# Tuning a helical minibinder against a lysine acetyltransferase

The target was a protein acetyllysine N-acetyltransferase from Lactobacillaceae, or possibly one domain of it.

Target sequence: MLFKHSNFTKTEIQKFADLIQNSNYVYAITGAGISTNAGIPDLQHLSGHTSSSLSSESSLESDPAKFYQGFHQIFIDPIFENGPTFSHRALAQLETQGKLSGVITTNVDYLHELAGSKNVADIWYSLNTNYCINCGRNYDIKILEQTLPTCPSCGGLISPGPVYHHIGIDNQAYQKANRWMDEADLVITLGSNGYYSNINSQATVVNINNKRNDFDQRANLNLRGDTDEIMKELMEELMEELEN

Starting minibinder, 93 residues: SKEIRQLRRLFRKFDRLLAQFREALKDKDSSVAELFALMEAFDIVAKRIEDLYDDFFGHDDDHDSEDSKEVKDEFGMMKMFYGYIRDLVDSLN

Predicted structure:
């Protein structure tokens, strides 16, 4: 088994752990990079991800079987076959330990919640809120496991929530994220390109990514590498500091 | 303020472009060229917004008014949509 190459040091992991332990209002901002180890593509554009309209809004209504065939391949199969990554589970564990107050995500895959995170702001909605286009009833992510998701109440076609909202921001989630960023003293950006970046100027920022991104210049600490490898080292360091 | 009114006018222009973009995505007959033309308009408006925003809110700016907070929220939202749309259009090639 080969590990991905990473460009971070033990000293940097120790600094990261110290920041978490010494901060009062810690939040994470996550993007597609936290989910690539689960087999979900780096771009989570439901409306525009197409090799001939697999995820386009027009494809859903004109050829729903073709839409859902591609949708299953890209999202549903990886979500249910692989589940949350180590990084998703680590953030959920930090929340349970009282060391993380919430997660803001631009992903739609629902993997934070499946990992056990409770305080999640799903900016683009998520695959856990899906609507019948005929009657408007809402269904959780399990409805999407059907080969052709249909409403058990009226027989209508189901639209995944992010598609149903036509490139729409969940305003309640967005305002909640902004309130969290107003109080944050530490923000962990993890696998994010910076779509959401409304971080107060006083917060310390730790940026975790295997690629250059918009947080590179803002961050007080940049950890370049595989997100799961970095989070594994962090969780080991936090366990060692607890023993000492 | 005059700067806040100008920013709000630019945000409304951005929102009209977004509505046009959404309609183009729904329309089976829309061409990729139409989406690229809209992207060029998005680039122009977003650049204008960013320049004006940076000039007004730059440095040690203590704009804590309700109007200033609302403009900051709309700016953040505009940046989210702009980034999303840019990546979407880039994926169409």
């Amino acid at each position: 088994m080969l590990f991905k190459h990473s460009n971070f040091t033990k000293t940097e992991i120790q600094k990261f752990a110290d920041l978490i332990q010494n901060s009062n209002y810690v939040y994470a901002i996550t993007g597609a990079g936290i989910s690539t180890n689960a087999g979900i593509p780096d771009l989570q554009h439901l409306s525009g991800h197409t090799s001939s309209s697999l995820s386009s809004e027009s494809s859903l209504e004109s050829d729903p079987a073709k839409f859902y065939q591609g949708f299953h391949q890209i999202f549903i199969d990886p979500i249910f076959e692989n589940g949350p990554t180590f990084s998703h589970r680590a953030l959920a564990q930090l929340e349970t330990q009282g060391k993380l107050s919430g997660v803001i995500t631009t992903n739609v895959d629902y993997l934070h919640e499946l990992a056990g995170s409770k305080n999640v702001a799903d900016i683009w909605y998520s695959l856990n809120t899906n609507y019948c286009i005929n009657c408007g009833r809402n269904y959780d992510i399990k409805i999407l496991e059907q080969t052709l998701p249909t409403c058990p109440s009226c027989g209508g076609l189901i639209s995944p929530g992010p598609v149903y909202h036509h490139i729409g921001i969940d305003n309640q989630a967005y305002q909640k994220a902004n309130r969290w960023m107003d109080e944050a003293d530490l923000v962990i950006t993890l696998g994010s390109n910076g779509y959401y970046s409304n971080i107060n100027s006083q917060a310390t920022v730790v940026n975790i990514n295997n690629k250059r991104n918009d947080f590179d210049q803002r961050a007080n600490l940049n950890l370049r590498g595989d997100t799961d490898e970095i989070m594994k080292e962090l969780m080991e360091e936090l366990m060692e500091e607890l023993e000492n | 303020s005059k700067e806040i009114r100008q920013l709000r006018r630019l945000f409304r222009k951005f929102d009209r472009l977004l509505a046009q973009f959404r309609e183009a995505l729904k329309d089976k007959d829309s061409s990729v060229a139409e989406l690229f033309a809209l992207m060029e308009a998005f680039d122009i408006v977003a650049k204008r917004i960013e320049d004006l925003y940076d000039d007004f809110f730059g440095h040690d700016d203590d704009h804590d008014s309700e109007d200033s907070k609302e403009v900051k929220d709309e700016f953040g939202m505009m940046k989210m949509f702009y980034g999303y749309i840019r990546d979407l259009v880039d994926s169409l090639n």

All structures and binding outcomes described here were computed, and none was measured.

The site centered on the target's loop residues W124, H166, I167 and I169, with Y174, N178 and Y195 nearby. Binder helix 1 met target H166 and I167 through F21, R22, L25 and K26, while binder helix 3 laid D73, M77, M80, F81, Y84 and D87 across the site. Each step made two replacements in the parent sequence, the best design so far, and these were carried forward only if predicted binding improved.

## The contact faces of helices 1 and 3

Step 1 made L25->F and M77->F. Binder L25 had rested on target I167, and M77 on target I169 and Y174. With this variant, the binder was predicted to hold the target far more loosely. No reliable bound arrangement emerged, so contacts could not explain the loss, though either rigid ring may have been too bulky.

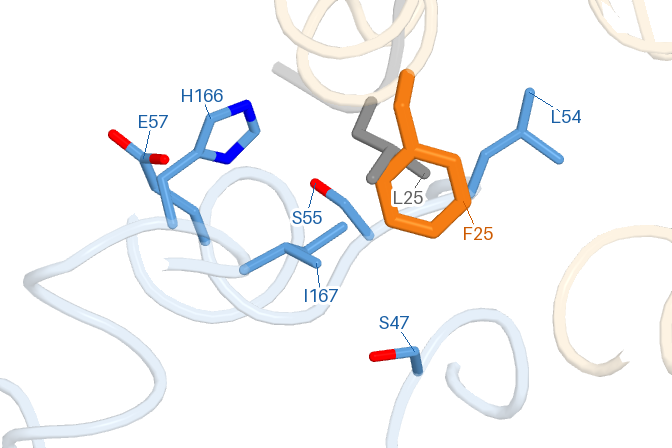
Binder L25->F near target L54, S55, H166 and I167, with the old side chain gray, the new one orange and target residues blue. Each close-up shows one of several predicted models, with close polar atoms joined by dashes; a bond that most other predictions lack is treated as absent in the text.

Step 2 made Y84->A and L88->I. Binder Y84 had lain against target W124 and I167, while L88 had no lasting contact. Built into the parent sequence, the pair loosened predicted binding. A84 kept only target W124, and I88 reached target I167, apparently too little to make up for a lost aromatic ring.

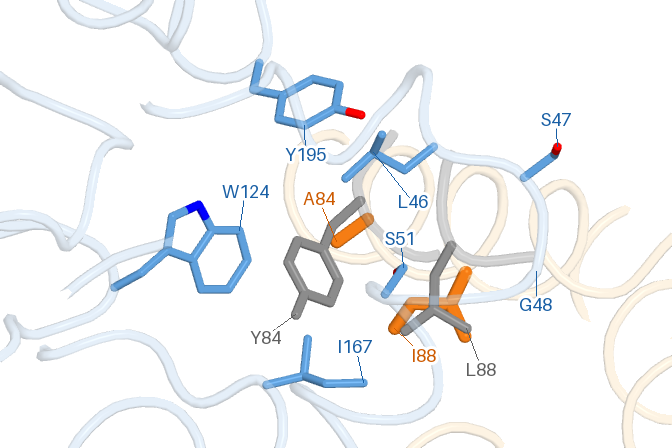
Binder Y84->A and L88->I near target S47, W124, I167 and Y195.

Step 3 made R22->M and F81->Y. Binder R22 had hydrogen-bonded to the backbone of target H166 and I167, and F81 had nestled among target W124, I167 and I169. The variant was expected to associate less readily than the parent sequence. Y81 gained a hydrogen bond to the backbone of target I169, but M22 merely leaned on target I167, which binder positions 21, 25 and 81 all released. Methionine's side chain cannot donate hydrogen bonds, so the grip on this loop may have slackened.

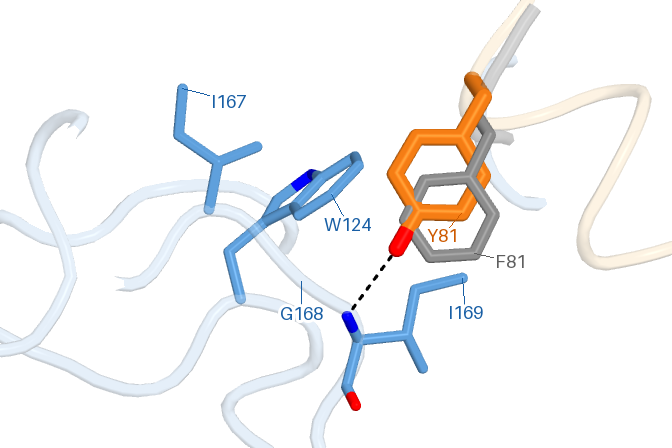
Binder F81->Y beside target W124, I167, G168 and I169.

Step 4 made M77->L and M80->R. Binder M77 had met target I169 and Y174, as had M80, which also reached target I123, W124 and Y196. With these replacements, modelled binding was far looser. The binder could not be placed with confidence. Burying a charge among hydrophobic residues was a plausible cause, although the branched leucine may have contributed.

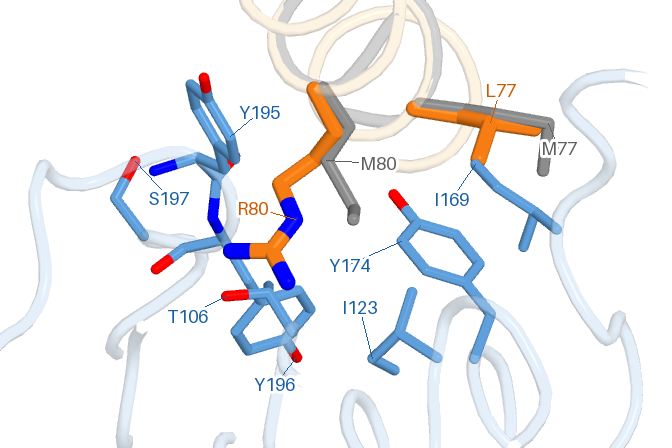
Binder M77->L and M80->R, laid onto the parent's pose, near target I123, I169, Y174 and Y196.

## The flanks near target H166 and Y195

Step 5 made K26->F and K69->M. Binder K26 had lain against target H166, and K69 had no regular partner. Introduced into the parent sequence, they weakened predicted binding. F26 still met target H166 and M69 stayed free, but binder R22 lost its packing against that histidine, and F21 and F81 left target I167. The new ring may have disturbed its neighbors' fit.

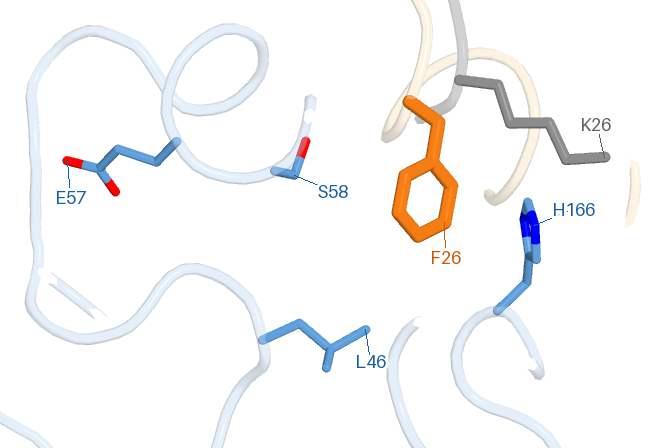
Binder K26->F near target E57, S58 and H166.

Step 6 made L88->S and L92->M. Binder L88 had no persistent contact, and L92 only grazed target T50. This variant was predicted to associate less readily. Neither new residue engaged the target steadily, and binder M80 gained target Y195, so the contacts left the decline unexplained. Serine's low helix propensity was one possibility.

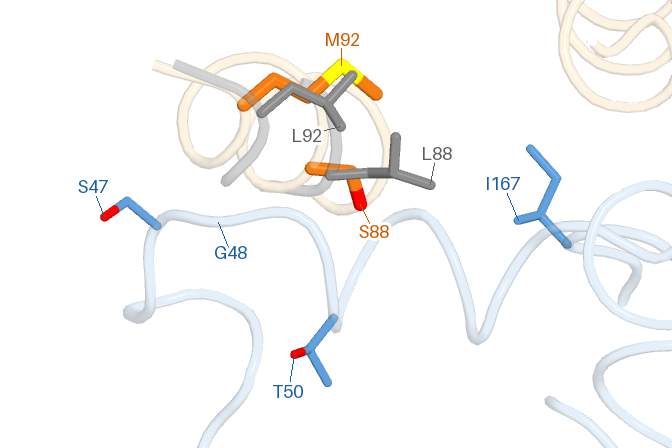
Binder L88->S and L92->M near target S47, G48 and T50.

Step 7 made Y84->F and D87->N. Binder Y84 had covered target W124 and I167, and D87 had hydrogen-bonded to target Y195. With both in place, the binder was expected to bind far more loosely. No dependable pose showed why. Since both replacements largely preserved shape, the lost hydroxyl, the lost charge or both may have mattered.

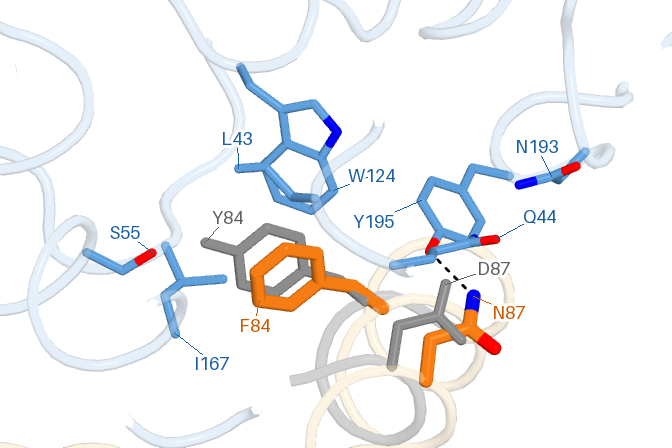
Binder Y84->F and D87->N near target Q44, W124, I167 and Y195.

## Along the target loop from H166 to I169

Step 8 made K28->P and F81->Y. K28, in a binder loop, had brushed target S58, and F81 had sat among target W124, I167 and I169. Engineered into the parent sequence, the pair tightened predicted binding and was carried forward. Y81 kept the ring's contacts and added a hydrogen bond to the backbone of target I169, while P28 had no lasting contact. Unlike in step 3, binder R22 remained, perhaps letting the new bond pay off, but proline could also have helped by stiffening its loop.

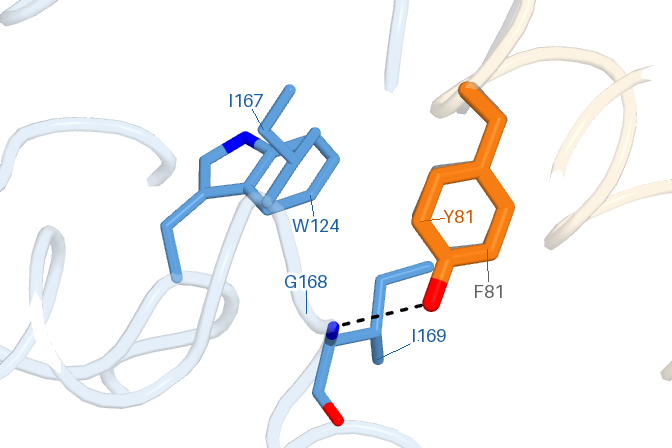
Binder F81->Y with target W124, I167, G168 and I169.

Step 9 made K26->R and Y81->E. Binder K26 had touched target H166, and Y81 had engaged target W124, I167 and I169. The variant was computed to associate less readily than the new parent sequence. R26 only skimmed target E57, S58 and H166, and E81 kept just target I169, without the hydrogen bond. Binder D73 also lost its backbone bond to target Y174. A carboxylate probably suited the hydrophobic patch poorly.

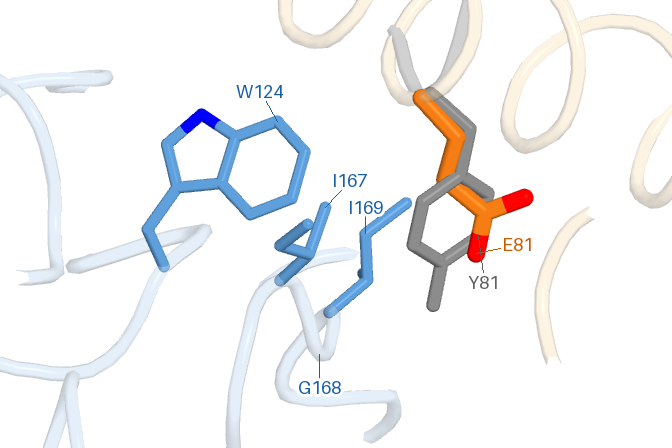
Binder Y81->E beside target W124, I167 and I169.

Step 10 made F21->D and L25->M. Both old residues had contacted target I167, and in this parent L25 also met target L54 and S55. Once they were replaced, predicted binding was far looser. The binder shifted, with D21 hydrogen-bonding to target H165 and M25 resting against it, while binder R22 lost its bonds to the loop backbone. Trading a hydrophobic ring for a charge may have pulled helix 1 out of register.

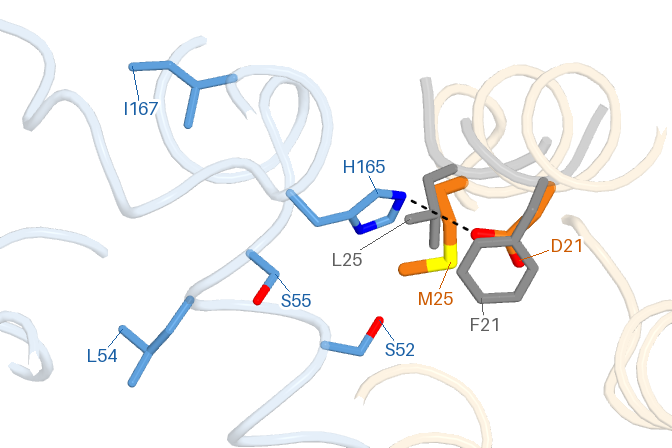
Binder F21->D and L25->M near target L54, S55, H165 and I167.

Step 11 made D73->Y and Y81->L. Binder D73 had hydrogen-bonded to target Y174 and N178, and Y81 had occupied the target's W124, I167 and I169 patch. Placed in the parent sequence, the pair left predicted binding about the same and was not kept. Y73 lost target N178 but lay against target Y174 and Q175. L81 held target W124 and I169, without I167 or the hydrogen bond. A gain at one position may have offset a loss at the other.

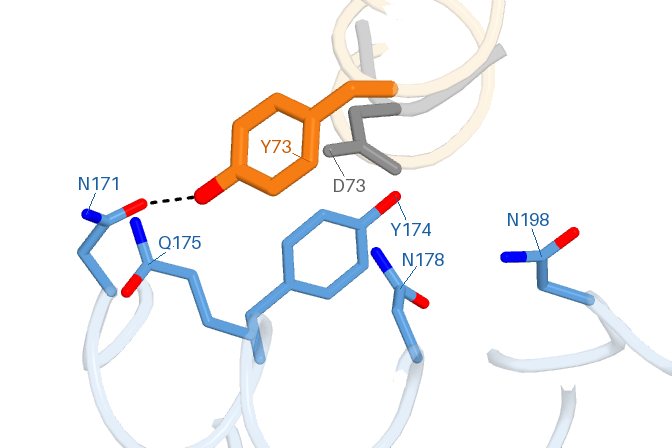
Binder D73->Y near target Y174, Q175 and N178.

## Binder positions 26 and 88 and their surroundings

Step 12 made K26->R and L88->I. Binder K26 had rested on target H166, and L88 by now touched target S47. The variant was predicted to associate more readily and became the parent sequence. R26 retained target H166, while I88 met both target H45 and S47. Isoleucine's branching may have fitted that loop better, though neither replacement was tested alone. Each had earlier appeared in a weaker design, alongside the loss of a ring at binder position 81 or 84.

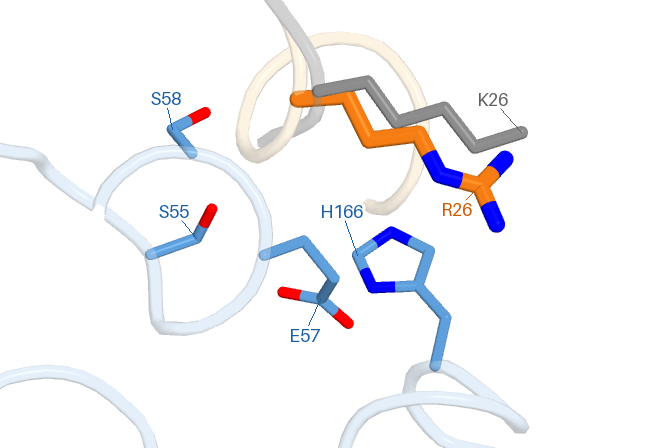
Binder K26->R near target S55, E57, S58 and H166.

Step 13 made S31->T and Y81->L. Binder S31 had grazed target L54, and Y81 had contacted target W124, I167 and I169. With this variant, the binder was expected to hold on more loosely. T31 found no steady partner, and L81 again gave up target I167 and the bond to target I169. This supported the idea that Y73 had masked a cost of leucine in step 11.

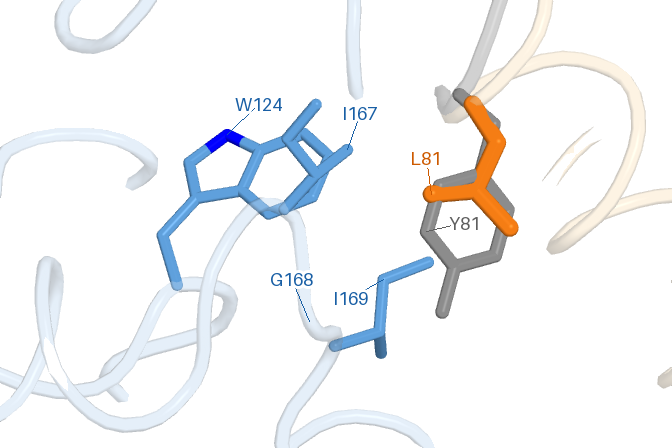
Binder Y81->L beside target W124, I167 and I169.

Step 14 made K79->D and I88->G. Binder K79 had lightly touched target Y195 and S197, and I88 had lain against target H45 and S47. Built into the parent sequence, they greatly weakened modelled binding. No trustworthy complex was obtained. Glycine removes the side chain and tends to destabilize helices, so helix 3 may have suffered, perhaps also from the charge reversal.

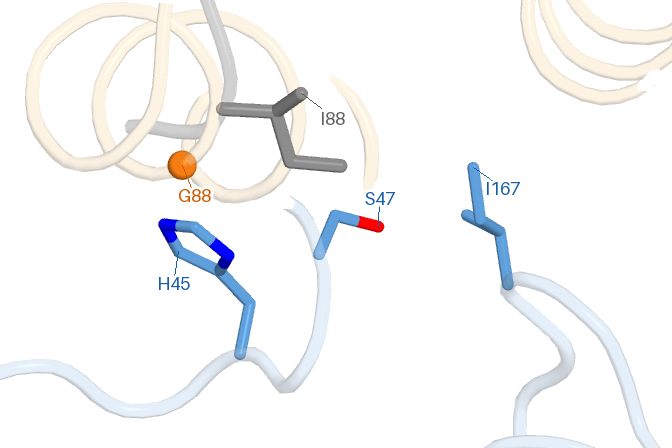
Binder I88->G, laid onto the parent's pose, near target H45, S47 and I167.

Step 15 made R26->Q and Y84->F. Binder R26 had met target H166, and Y84 had covered target H45, W124 and I167. The variant was computed to associate less readily. Q26 only brushed target S55 and S58, F84 lost target H45, and binder F21 and Y81 released target I167. As in step 7, the tyrosine hydroxyl may have mattered, but its effect was not isolated.

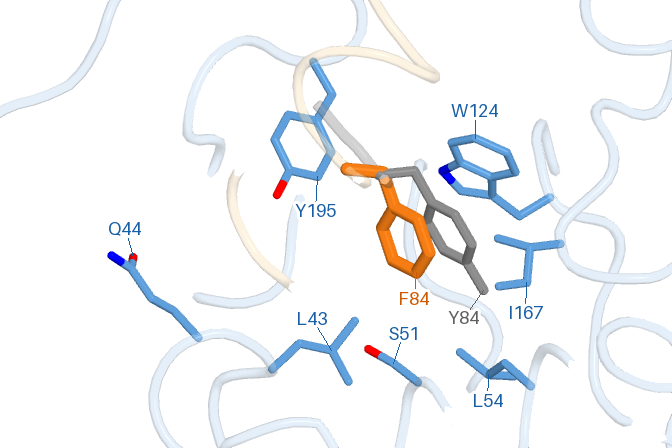
Binder Y84->F near target Q44, W124, I167 and Y195.

Step 16 made R26->Y and S31->W. Binder R26 had leaned on target H166, and S31 had skimmed target L54. With both rings installed, predicted binding was far looser. Y26 spread over target S56, H166 and I167 and formed a backbone hydrogen bond with target S58, while W31 made no stable contact. Binder R22 lost contacts with target H166, and L25 with target S55, suggesting that the added bulk displaced more useful interactions.

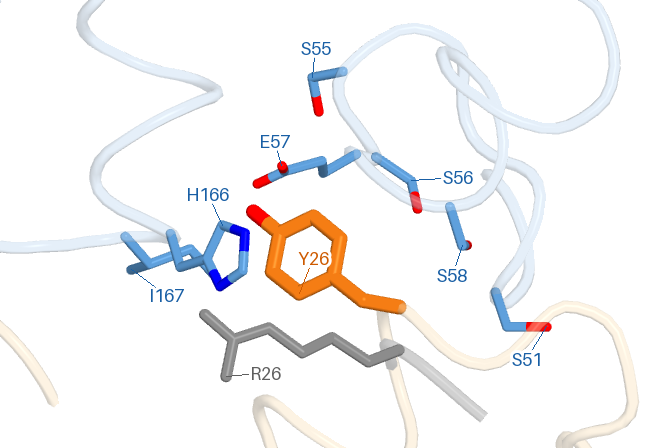
Binder R26->Y near target S56, S58, H166 and I167.

## The middle of helix 3

Step 17 made K79->D and G83->M. Both old residues had grazed target Y195, and K79 also target S197. Added to the parent sequence, the pair loosened predicted binding. D79 had no regular partner, and M83 settled against target G194 and Y195. Binder F21, R22 and D73 each lost an interaction, so the longer side chain may have levered the binder away elsewhere, though the charge reversal was also a candidate.

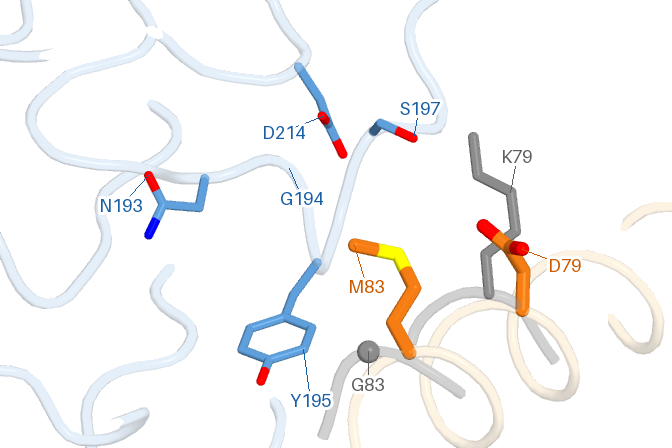
Binder K79->D and G83->M near target G194, Y195 and S197.

Step 18 made L35->M and Y81->N. L35, on binder helix 2, had brushed target L54, and Y81 had engaged target W124, I167 and I169. The variant was predicted to associate far less readily. M35 kept the same faint contact, but N81 scarcely reached target I169, and binder F21 and R22 lost interactions with target I167. Asparagine was probably too short and polar to stand in for the ring.

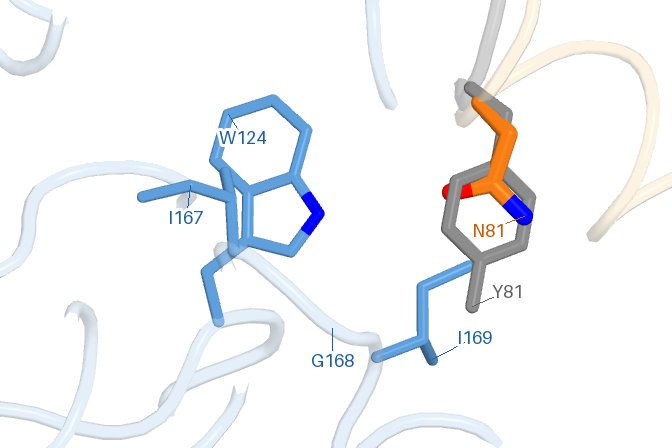
Binder Y81->N beside target W124, I167 and I169.

## The whole interface

The best design came from step 12 and carried K26->R, K28->P, F81->Y and L88->I. Its predicted binding was far better than the starting design's, and its interface was modelled with confidence.

Final sequence: SKEIRQLRRLFRKFDRLLAQFREALRDPDSSVAELFALMEAFDIVAKRIEDLYDDFFGHDDDHDSEDSKEVKDEFGMMKMYYGYIRDIVDSLN

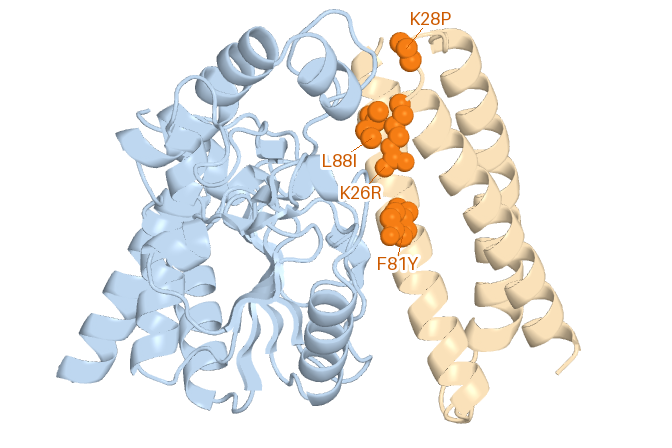
The final complex, with the target pale blue, the binder pale orange and the side chains that differ from the start as orange spheres.

The predictions favored a hydrophobic center on binder helix 3, with flexible methionines at 77 and 80 against target I169 and Y174, and tyrosines at 81 and 84 over target W124 and I167. Y81 combined that packing with a hydrogen bond to the target backbone. Toward the edges, the best design placed aspartate at 87 against target Y195 and isoleucine at 88 against target H45 and S47, while position 73 appeared to accept aspartate or tyrosine. On binder helix 1, the predictions favored hydrophobic F21 and L25, arginine at 22 to bond with the backbone of target H166 and I167, and a long basic side chain at 26, followed by proline at 28.

They disfavored designs with charges at binder positions 21, 80 or 81, small side chains at 81, 84 or 88, aspartate at 79, or new aromatic rings at 25, 26, 31 or 77. Because replacements came in pairs, these preferences remained inferences. Extra contacts at the rim did not improve predicted binding when the hold on target H166 and I167 was weakened in exchange.